# A nanobody against a Brevundimonas DUF7684 protein

A tryptophan sits on a helix of the target, a DUF7684 family protein from Brevundimonas, with two aspartates and a leucine for neighbours. Nearby lie a loop of mixed hydrophobic and acidic residues and a strand bearing another tryptophan. Every structure and binding outcome here is computed, not measured.

Target sequence: MKVSYLHLPAGGEVPAVGPNEPFKAIVVAEQAVDQDWRAAVSRWLVSTGCLYMMAWGVECASWDDSVDWACLHARDFADLADYENLVMTTWHEQEALAEAFWFAGHCAHHPAVALNTTLIVHISSDERREELLRLYDEAQRD

Starting nanobody: QVQLVETGGGLVQPGGSLRLSCTASGFTFDKRFMTWYRQAPGKQRELVAVIDSKGTESNYTDSVRGRFTISRDNTKNMVYLQMNSLKPEDTAVYYCNVLSSVSWGQGTQVTVSS

Folding the sequences together gives this model.
């Protein structure tokens, strides 16, 4: 299992490349964002191989909806009969971030594809790479 | 458990109409996108329509756009498919589902024939 961290300030430049393999994403949203920017990030996630997205934090249900629509549009709607390309989504309200991290490591399984890479997408003004990676690792020991 | 019960299928002539209904349970209905799929004999199941969790936006496969309408009633945990201007090519078993679910109901047969 490989875990990596991406700091992405609200409205920041959306990356051009991703993990280069199917992956899970955990969107840790600490800032409210513009709807069009959220859609651009969601399209980036789907286009770079995200097959399971878990949202926690500010407007997490909107992140879930945004990725669902990005998946449908990326498949030109008609291609979603194949489970191997279905993007799973969840959002995690009223729970601690550690609980969402635990879910990502223990429950977030794709029905058709083994997902061995997890990307933490941290939507925040401040970068907290070491703290979030430590919290993720600690959450897996429960 | 996700449970899905489809009703409203039947035999209809070309150009006719049917309304399919789906009762859904075992998940938080008003938080999930809902879908209709169909499967014709010898073909793969295909996505026909999708509606977002609040019923504010929907989309359709090209072959049914303008003829079919998906809708939902979150107070009754129901999703519907209104099918107008039916064609023989619409003959299939129709299934509702929650987006990204692997559990399926029995479906409801729609047959469009003279």
């Amino acid at each position: 299992m490989k875990v990596s961290y991406l700091h992405l300030p609200a409205g920041g430049e959306v990356p051009a490349v991703g993990p280069n393999e199917p992956f899970k994403a955990i969107v840790v949203a600490e800032q409210a964002v513009d709807q069009d920017w959220r859609a651009a990030v969601s399209r980036w996630l789907v286009s770079t191989g995200c097959l399971y997205m878990m949202a926690w934090g500010v407007e997490c249900a909107s992140w879930d909806d945004s990725v669902d629509w990005a998946c449908l549009h990326a498949r030109d709607f008609a291609d979603l009969a194949d489970y191997e390309n279905l993007v799973m989504t969840t959002w995690h309200e009223q729970e601690a971030l550690a609980e969402a991290f635990w879910f990502a490591g223990h429950c977030a399984h794709h029905p058709a594809v083994a997902l061995n890479t997890t990307l933490i997408v941290h939507i925040s003004s401040d970068e907290r790479r070491e703290e979030l990676l430590r919290l993720y690792d600690e959450a897996q020991r429960d | 458990q996700v449970q899905l019960v489809e009703t409203g299928g039947g035999l209809v002539q070309p150009g006719g109409s049917l309304r399919l209904s789906c009762t859904a349970s075992g998940f938080t209905f008003d938080k999930r996108f809902m879908t209709w799929y169909r499967q014709a004999p010898g073909k793969q199941r295909e996505l026909v329509a999708v509606i977002d969790s609040k019923g504010t936006e929907s989309n359709y496969t090209d072959s049914v756009r303008g003829r079919f309408t998906i809708s939902r009633d979150n107070t009754k945990n129901m999703v519907y498919l209104q099918m107008n201007s039916l064609k023989p090519e619409d003959t299939a078993v129709y299934y509702c589902n929650v987006l990204s679910s692997v559990s399926w109901g029995q479906g409801t047969q729609v047959t469009v024939s003279s």

Numbering runs sequentially along each chain, without an antibody scheme. The helical tryptophan is the target's W69. Each step makes one or more replacements in the incumbent, the best design so far, and is judged against it.

## The helix and the CDR loops around it

Step 1. The binder's S53, in CDR2, only grazes target D65. What does S53Y do to complex formation?

Result: Complex formation is predicted to be disfavoured. The variant has no reliable modelled pose, so there are no new contacts to read. A tyrosine ring may simply need more room than serine leaves. The starting design stays.

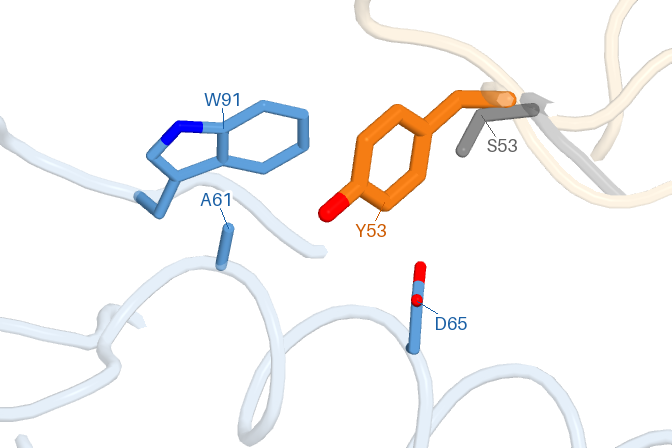
S53Y near target A61, D65 and W91, with the old side chain gray, the new one orange and target residues blue. Throughout, dashed lines are the polar contacts of just the one model drawn; the text follows the consensus of the predictions, so the two can differ.

Step 2. In the binder's CDR3, L99 rests against target D68, while S100 lies on L86 and M88 and hydrogen-bonds to the backbone of V87. Is L99I/S100L good or bad for binding?

Result: Bad, by prediction, and the pose is uncertain. Isoleucine branches closer to the backbone than leucine does, and leucine lacks serine's hydroxyl. Either change could matter, and the pair is dropped.

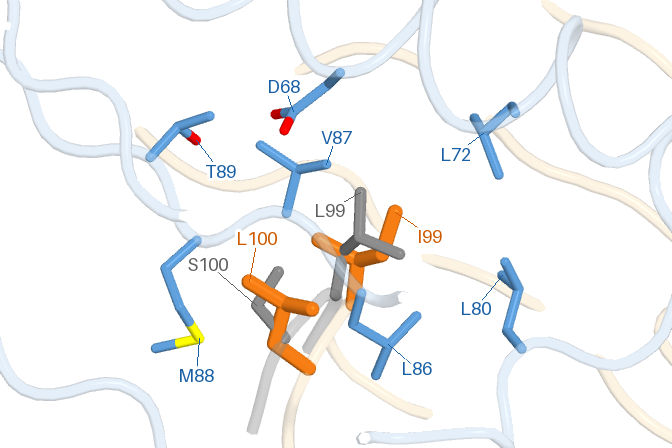
L99I/S100L with target D68, L72, L86, V87 and M88.

Step 3. The binder's V50, in CDR2, nestles against target W69, L72 and F77, and S100 still meets L86, V87 and M88. Does V50R/S100I make a weaker binder?

Result: Yes, it is predicted to be far weaker, with no trustworthy pose. A long, charged arginine seems ill suited to that hydrophobic patch, but its effect cannot be separated from the isoleucine's.

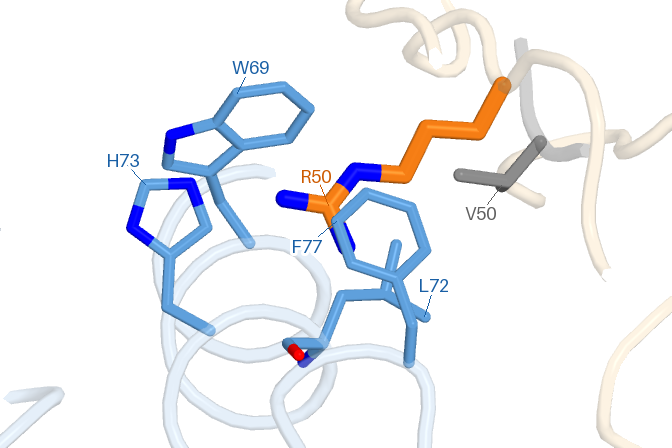
V50R beside target W69, L72, H73 and F77.

Step 4. The binder's K31, in CDR1, leans on target W91, and V102, in CDR3, touches Y83 and P111. Is K31R/V102I an improvement or a regression?

Result: A predicted improvement. R31 keeps the packing on W91 and adds a hydrogen bond to its backbone, which suits arginine's flat, donor-rich tip. I102 stays on Y83 but leaves P111. The credit belongs to the pair, and this variant becomes the incumbent.

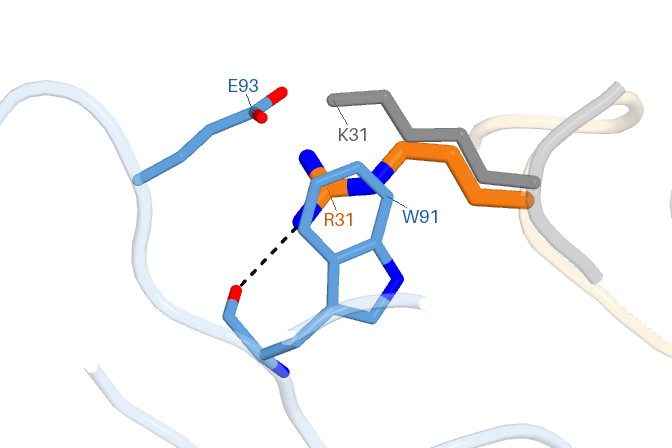
K31R next to target W91 and E93.

Step 5. The binder's F33, in CDR1, spreads across the target helix, touching D65, D68, W69 and L72. How does F33L affect complex formation?

Result: Complex formation is predicted to be strongly disfavoured, and no dependable pose emerges. Leucine is hydrophobic too, so greasiness alone appears insufficient. The broad, flat ring is probably what covers this stretch of helix. F33 stays.

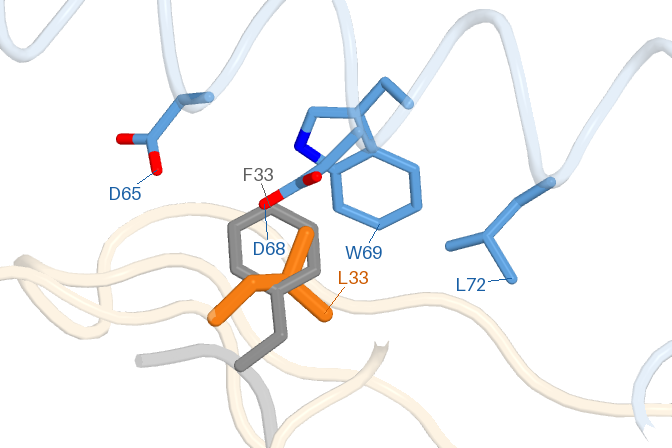
F33L facing target D65, D68, W69 and L72.

Step 6. In the incumbent, the binder's L99 sits against target D68 and L72. Good or bad for binding: L99M?

Result: Neither, as predicted binding is about the same. Methionine touches the same residues, suggesting that a flexible hydrophobic chain of similar size can do leucine's job. The incumbent keeps L99.

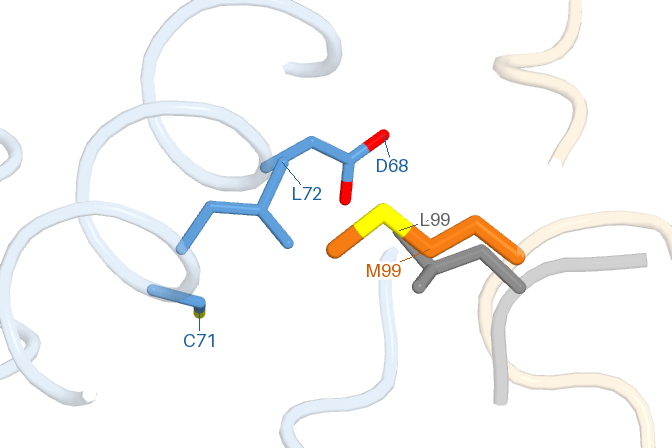
L99M with target D68, C71 and L72.

## Between the helix and the strand

Step 7. The binder's S100 now contacts just M88 of the target. Does S100Q weaken binding?

Result: No, binding is predicted to be far stronger. Glutamine keeps M88, adds packing on L86 and hydrogen-bonds to D68 on the helix. Its length and polar tip plausibly let it span a gap that serine cannot. Q100 joins the incumbent.

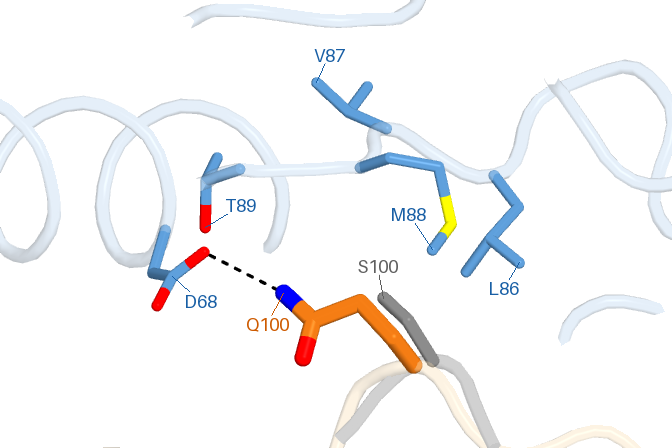
S100Q among target D68, L86, V87, M88 and T89.

Step 8. The binder's R31 lies on target W91 and bonds to its backbone, while I102 packs against Y83 and reaches it with a main-chain hydrogen bond. Is R31K/I102V, which restores the starting residues, an improvement or a regression?

Result: A predicted regression. Both side chains keep their packing partners, but the hydrogen bonds to W91 and Y83 disappear. K31 gains a salt bridge with target E93, which apparently does not compensate. R31 and I102 stay, again supported only as a pair.

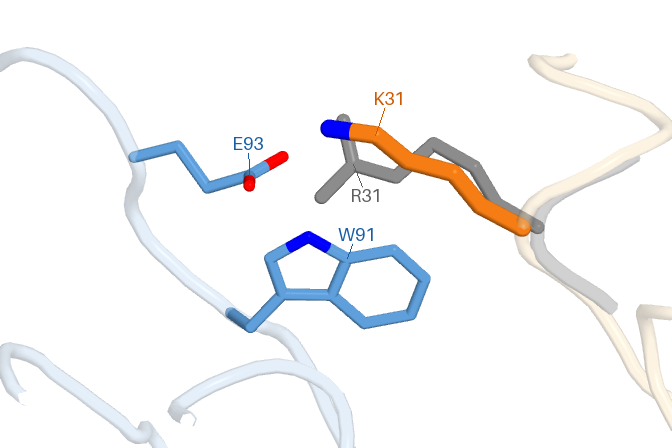
R31K alongside target W91 and E93.

Step 9. The binder's L99 still rests on target D68 and L72. What does L99F mean for complex formation?

Result: It is predicted to be disfavoured. The ring keeps those contacts and reaches C71 and L80, and the binder's Q100 gains a bond to the backbone of target V87. However, I102 loses its main-chain bond to Y83. Since methionine is tolerated here, the bulkier, stiffer ring may be nudging CDR3 out of place. L99 remains.

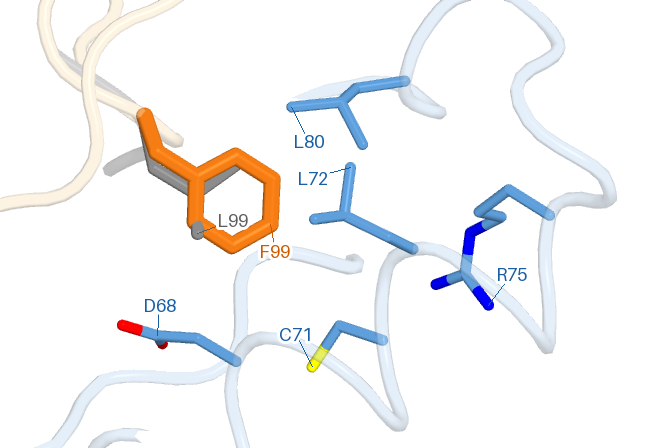
L99F amid target D68, C71, L72, R75 and L80.

Step 10. The binder's R32, in CDR1, hydrogen-bonds to the backbone of target T89 on the strand. Is R32K good or bad for binding?

Result: Neither; the prediction is roughly level. Lysine makes the same bond, so either long, basic side chain seems adequate. Elsewhere, the binder's I102 gains contact with target P111 and loses its main-chain bond to Y83, a sign that this bond alone does not decide outcomes. R32 is retained.

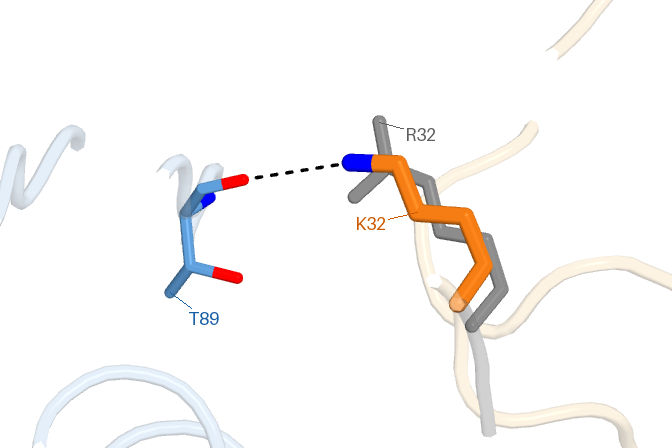
R32K beside target T89.

## CDR2 against the helix

Step 11. The binder's V50 touches target W69, L72 and F77, and S53 just brushes D65. Does V50L/S53Y give a weaker binder?

Result: Yes, far weaker by prediction, and the pose is unresolved. Both replacements add bulk, so crowding is plausible. S53Y is already unfavourable alone in step 1, and V50L has no separate test. The incumbent stands.

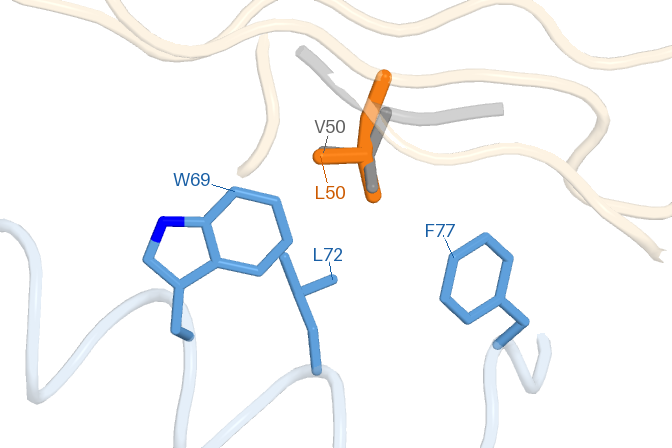
V50L against target W69, L72 and F77.

Step 12. The binder's D52, in CDR2, makes only glancing contact with target W69. Is D52N an improvement or a regression?

Result: A large predicted improvement. N52 packs against target D65 and hydrogen-bonds to it, although the binder's V50 loses touch with F77. Asparagine has nearly the shape of aspartate, but trades the negative charge for an amide that can donate a hydrogen bond. That probably turns repulsion from the acidic helix into attraction. N52 is carried forward.

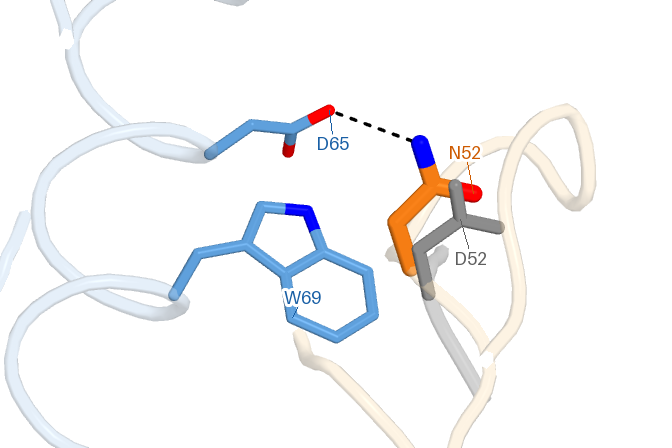
D52N near target D65 and W69.

## The strand and the loop

Step 13. The binder's R31 continues to pack on target W91 and bond to its backbone. What happens to complex formation with R31W?

Result: It is predicted to be disfavoured. The new tryptophan lies against T90 and W91, but the backbone bond is gone. Extra aromatic surface seems a poor trade for a well-placed donor, and this time position 31 changes alone. R31 stays.

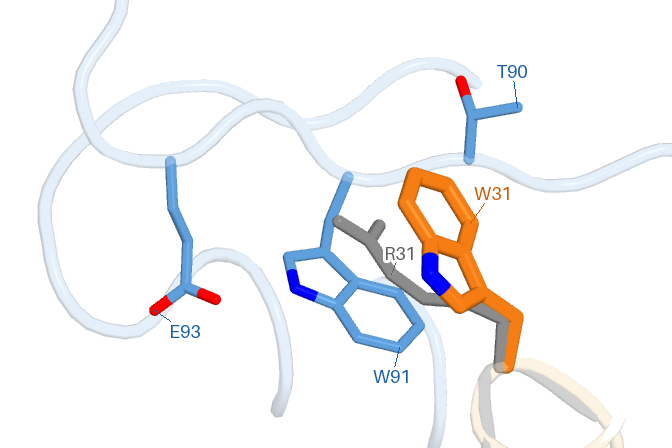
R31W with target T90, W91 and E93.

Step 14. The binder's R32 bonds to the backbone of target T89, and Q100, in the current model, just packs on L86. Good or bad for binding: R32S/Q100F?

Result: Very bad, according to the prediction. S32 makes no stable contact, while F100 touches L80 and L86. The binder's framework also shifts: Y37 gives up its hold on A78 and its bond to the backbone of F77, and settles on L80, while N59 in CDR2 meets F77. New hydrophobic contacts apparently fail to repay the lost polar ones, though neither replacement can be singled out.

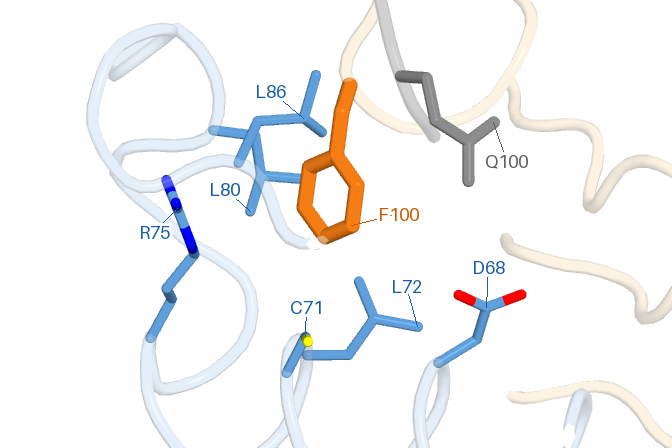
Q100F among target D68, L72, L80 and L86.

Step 15. The binder's I102 now fits against L80, D82 and Y83 in the target loop, with a main-chain bond to Y83. Does I102G weaken binding?

Result: Yes, predicted binding is far weaker. Glycine keeps the main-chain bond but loses the packing. The binder's L99 gains contact with L80 and Q100 bonds to the V87 backbone, yet R32 lets go of T89 and Y37 loses its bonds to F77 and A78. The isoleucine side chain probably helps seat the wider interface, and it is kept.

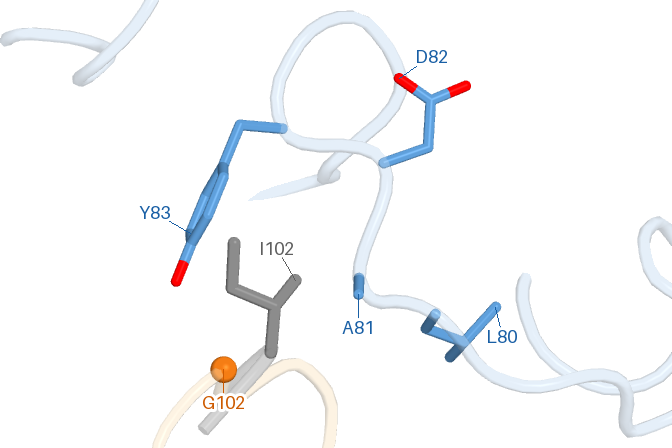
I102G next to target L80, A81, D82 and Y83.

Step 16. The binder's R31 and R32 hydrogen-bond to the target backbone at W91 and T89, respectively, and R31 also packs on W91. Is R31Q/R32S an improvement or a regression?

Result: A large predicted regression. Q31 still touches W91 without bonding to it, and S32 has no lasting contact. The shorter, neutral side chains probably cannot grip the strand, and they remove positive charge facing an acidic target. How the loss divides between them is unknown.

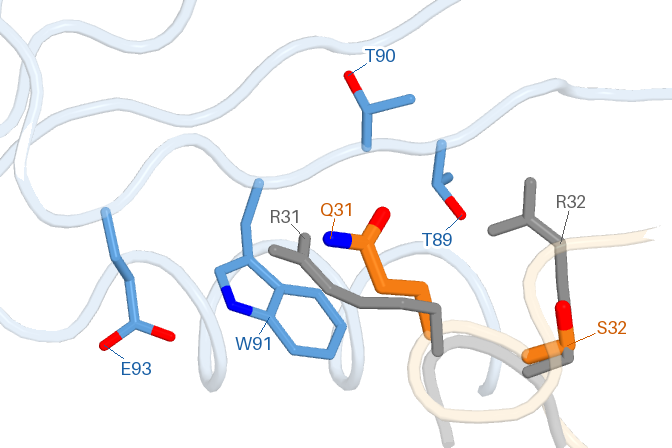
R31Q/R32S along target T89, T90, W91 and E93.

## What this target wants

The best design is the incumbent from step 12, carrying K31R/D52N/S100Q/V102I. It has a confidently modelled interface and is predicted to bind far better than the start.

Final nanobody: QVQLVETGGGLVQPGGSLRLSCTASGFTFDRRFMTWYRQAPGKQRELVAVINSKGTESNYTDSVRGRFTISRDNTKNMVYLQMNSLKPEDTAVYYCNVLQSISWGQGTQVTVSS

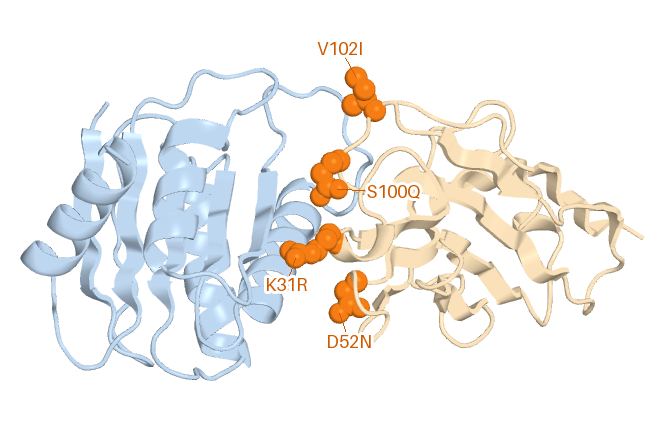
The final complex, with the target pale blue, the binder pale orange and side chains that differ from the start as orange spheres.

On the helix, the predictions favor a broad aromatic ring at binder position 33, leucine or methionine at 99, and neutral amides near the target's aspartates. The binder's N52 bonds to D65. Q100 is also strongly favoured over serine, although its bond to D68 does not persist in the final model, where it rests on L86. The binder's V50, E57 and N59 surround target W69.

Along the strand, the predictions favor long, basic donors that reach the target backbone: arginine at binder position 31, and arginine or lysine at 32. At the loop, they favor a substantial hydrophobic side chain such as isoleucine at 102. The framework residues Y37, L47 and W104 also contact that loop, though no step replaces them.

The things to avoid, by these predictions, are a negative charge at 52, shrinking F33 or I102, and large rings at 31, 53 or 99. Enlarging V50 and shortening R32 look risky too, but are tested only alongside other replacements.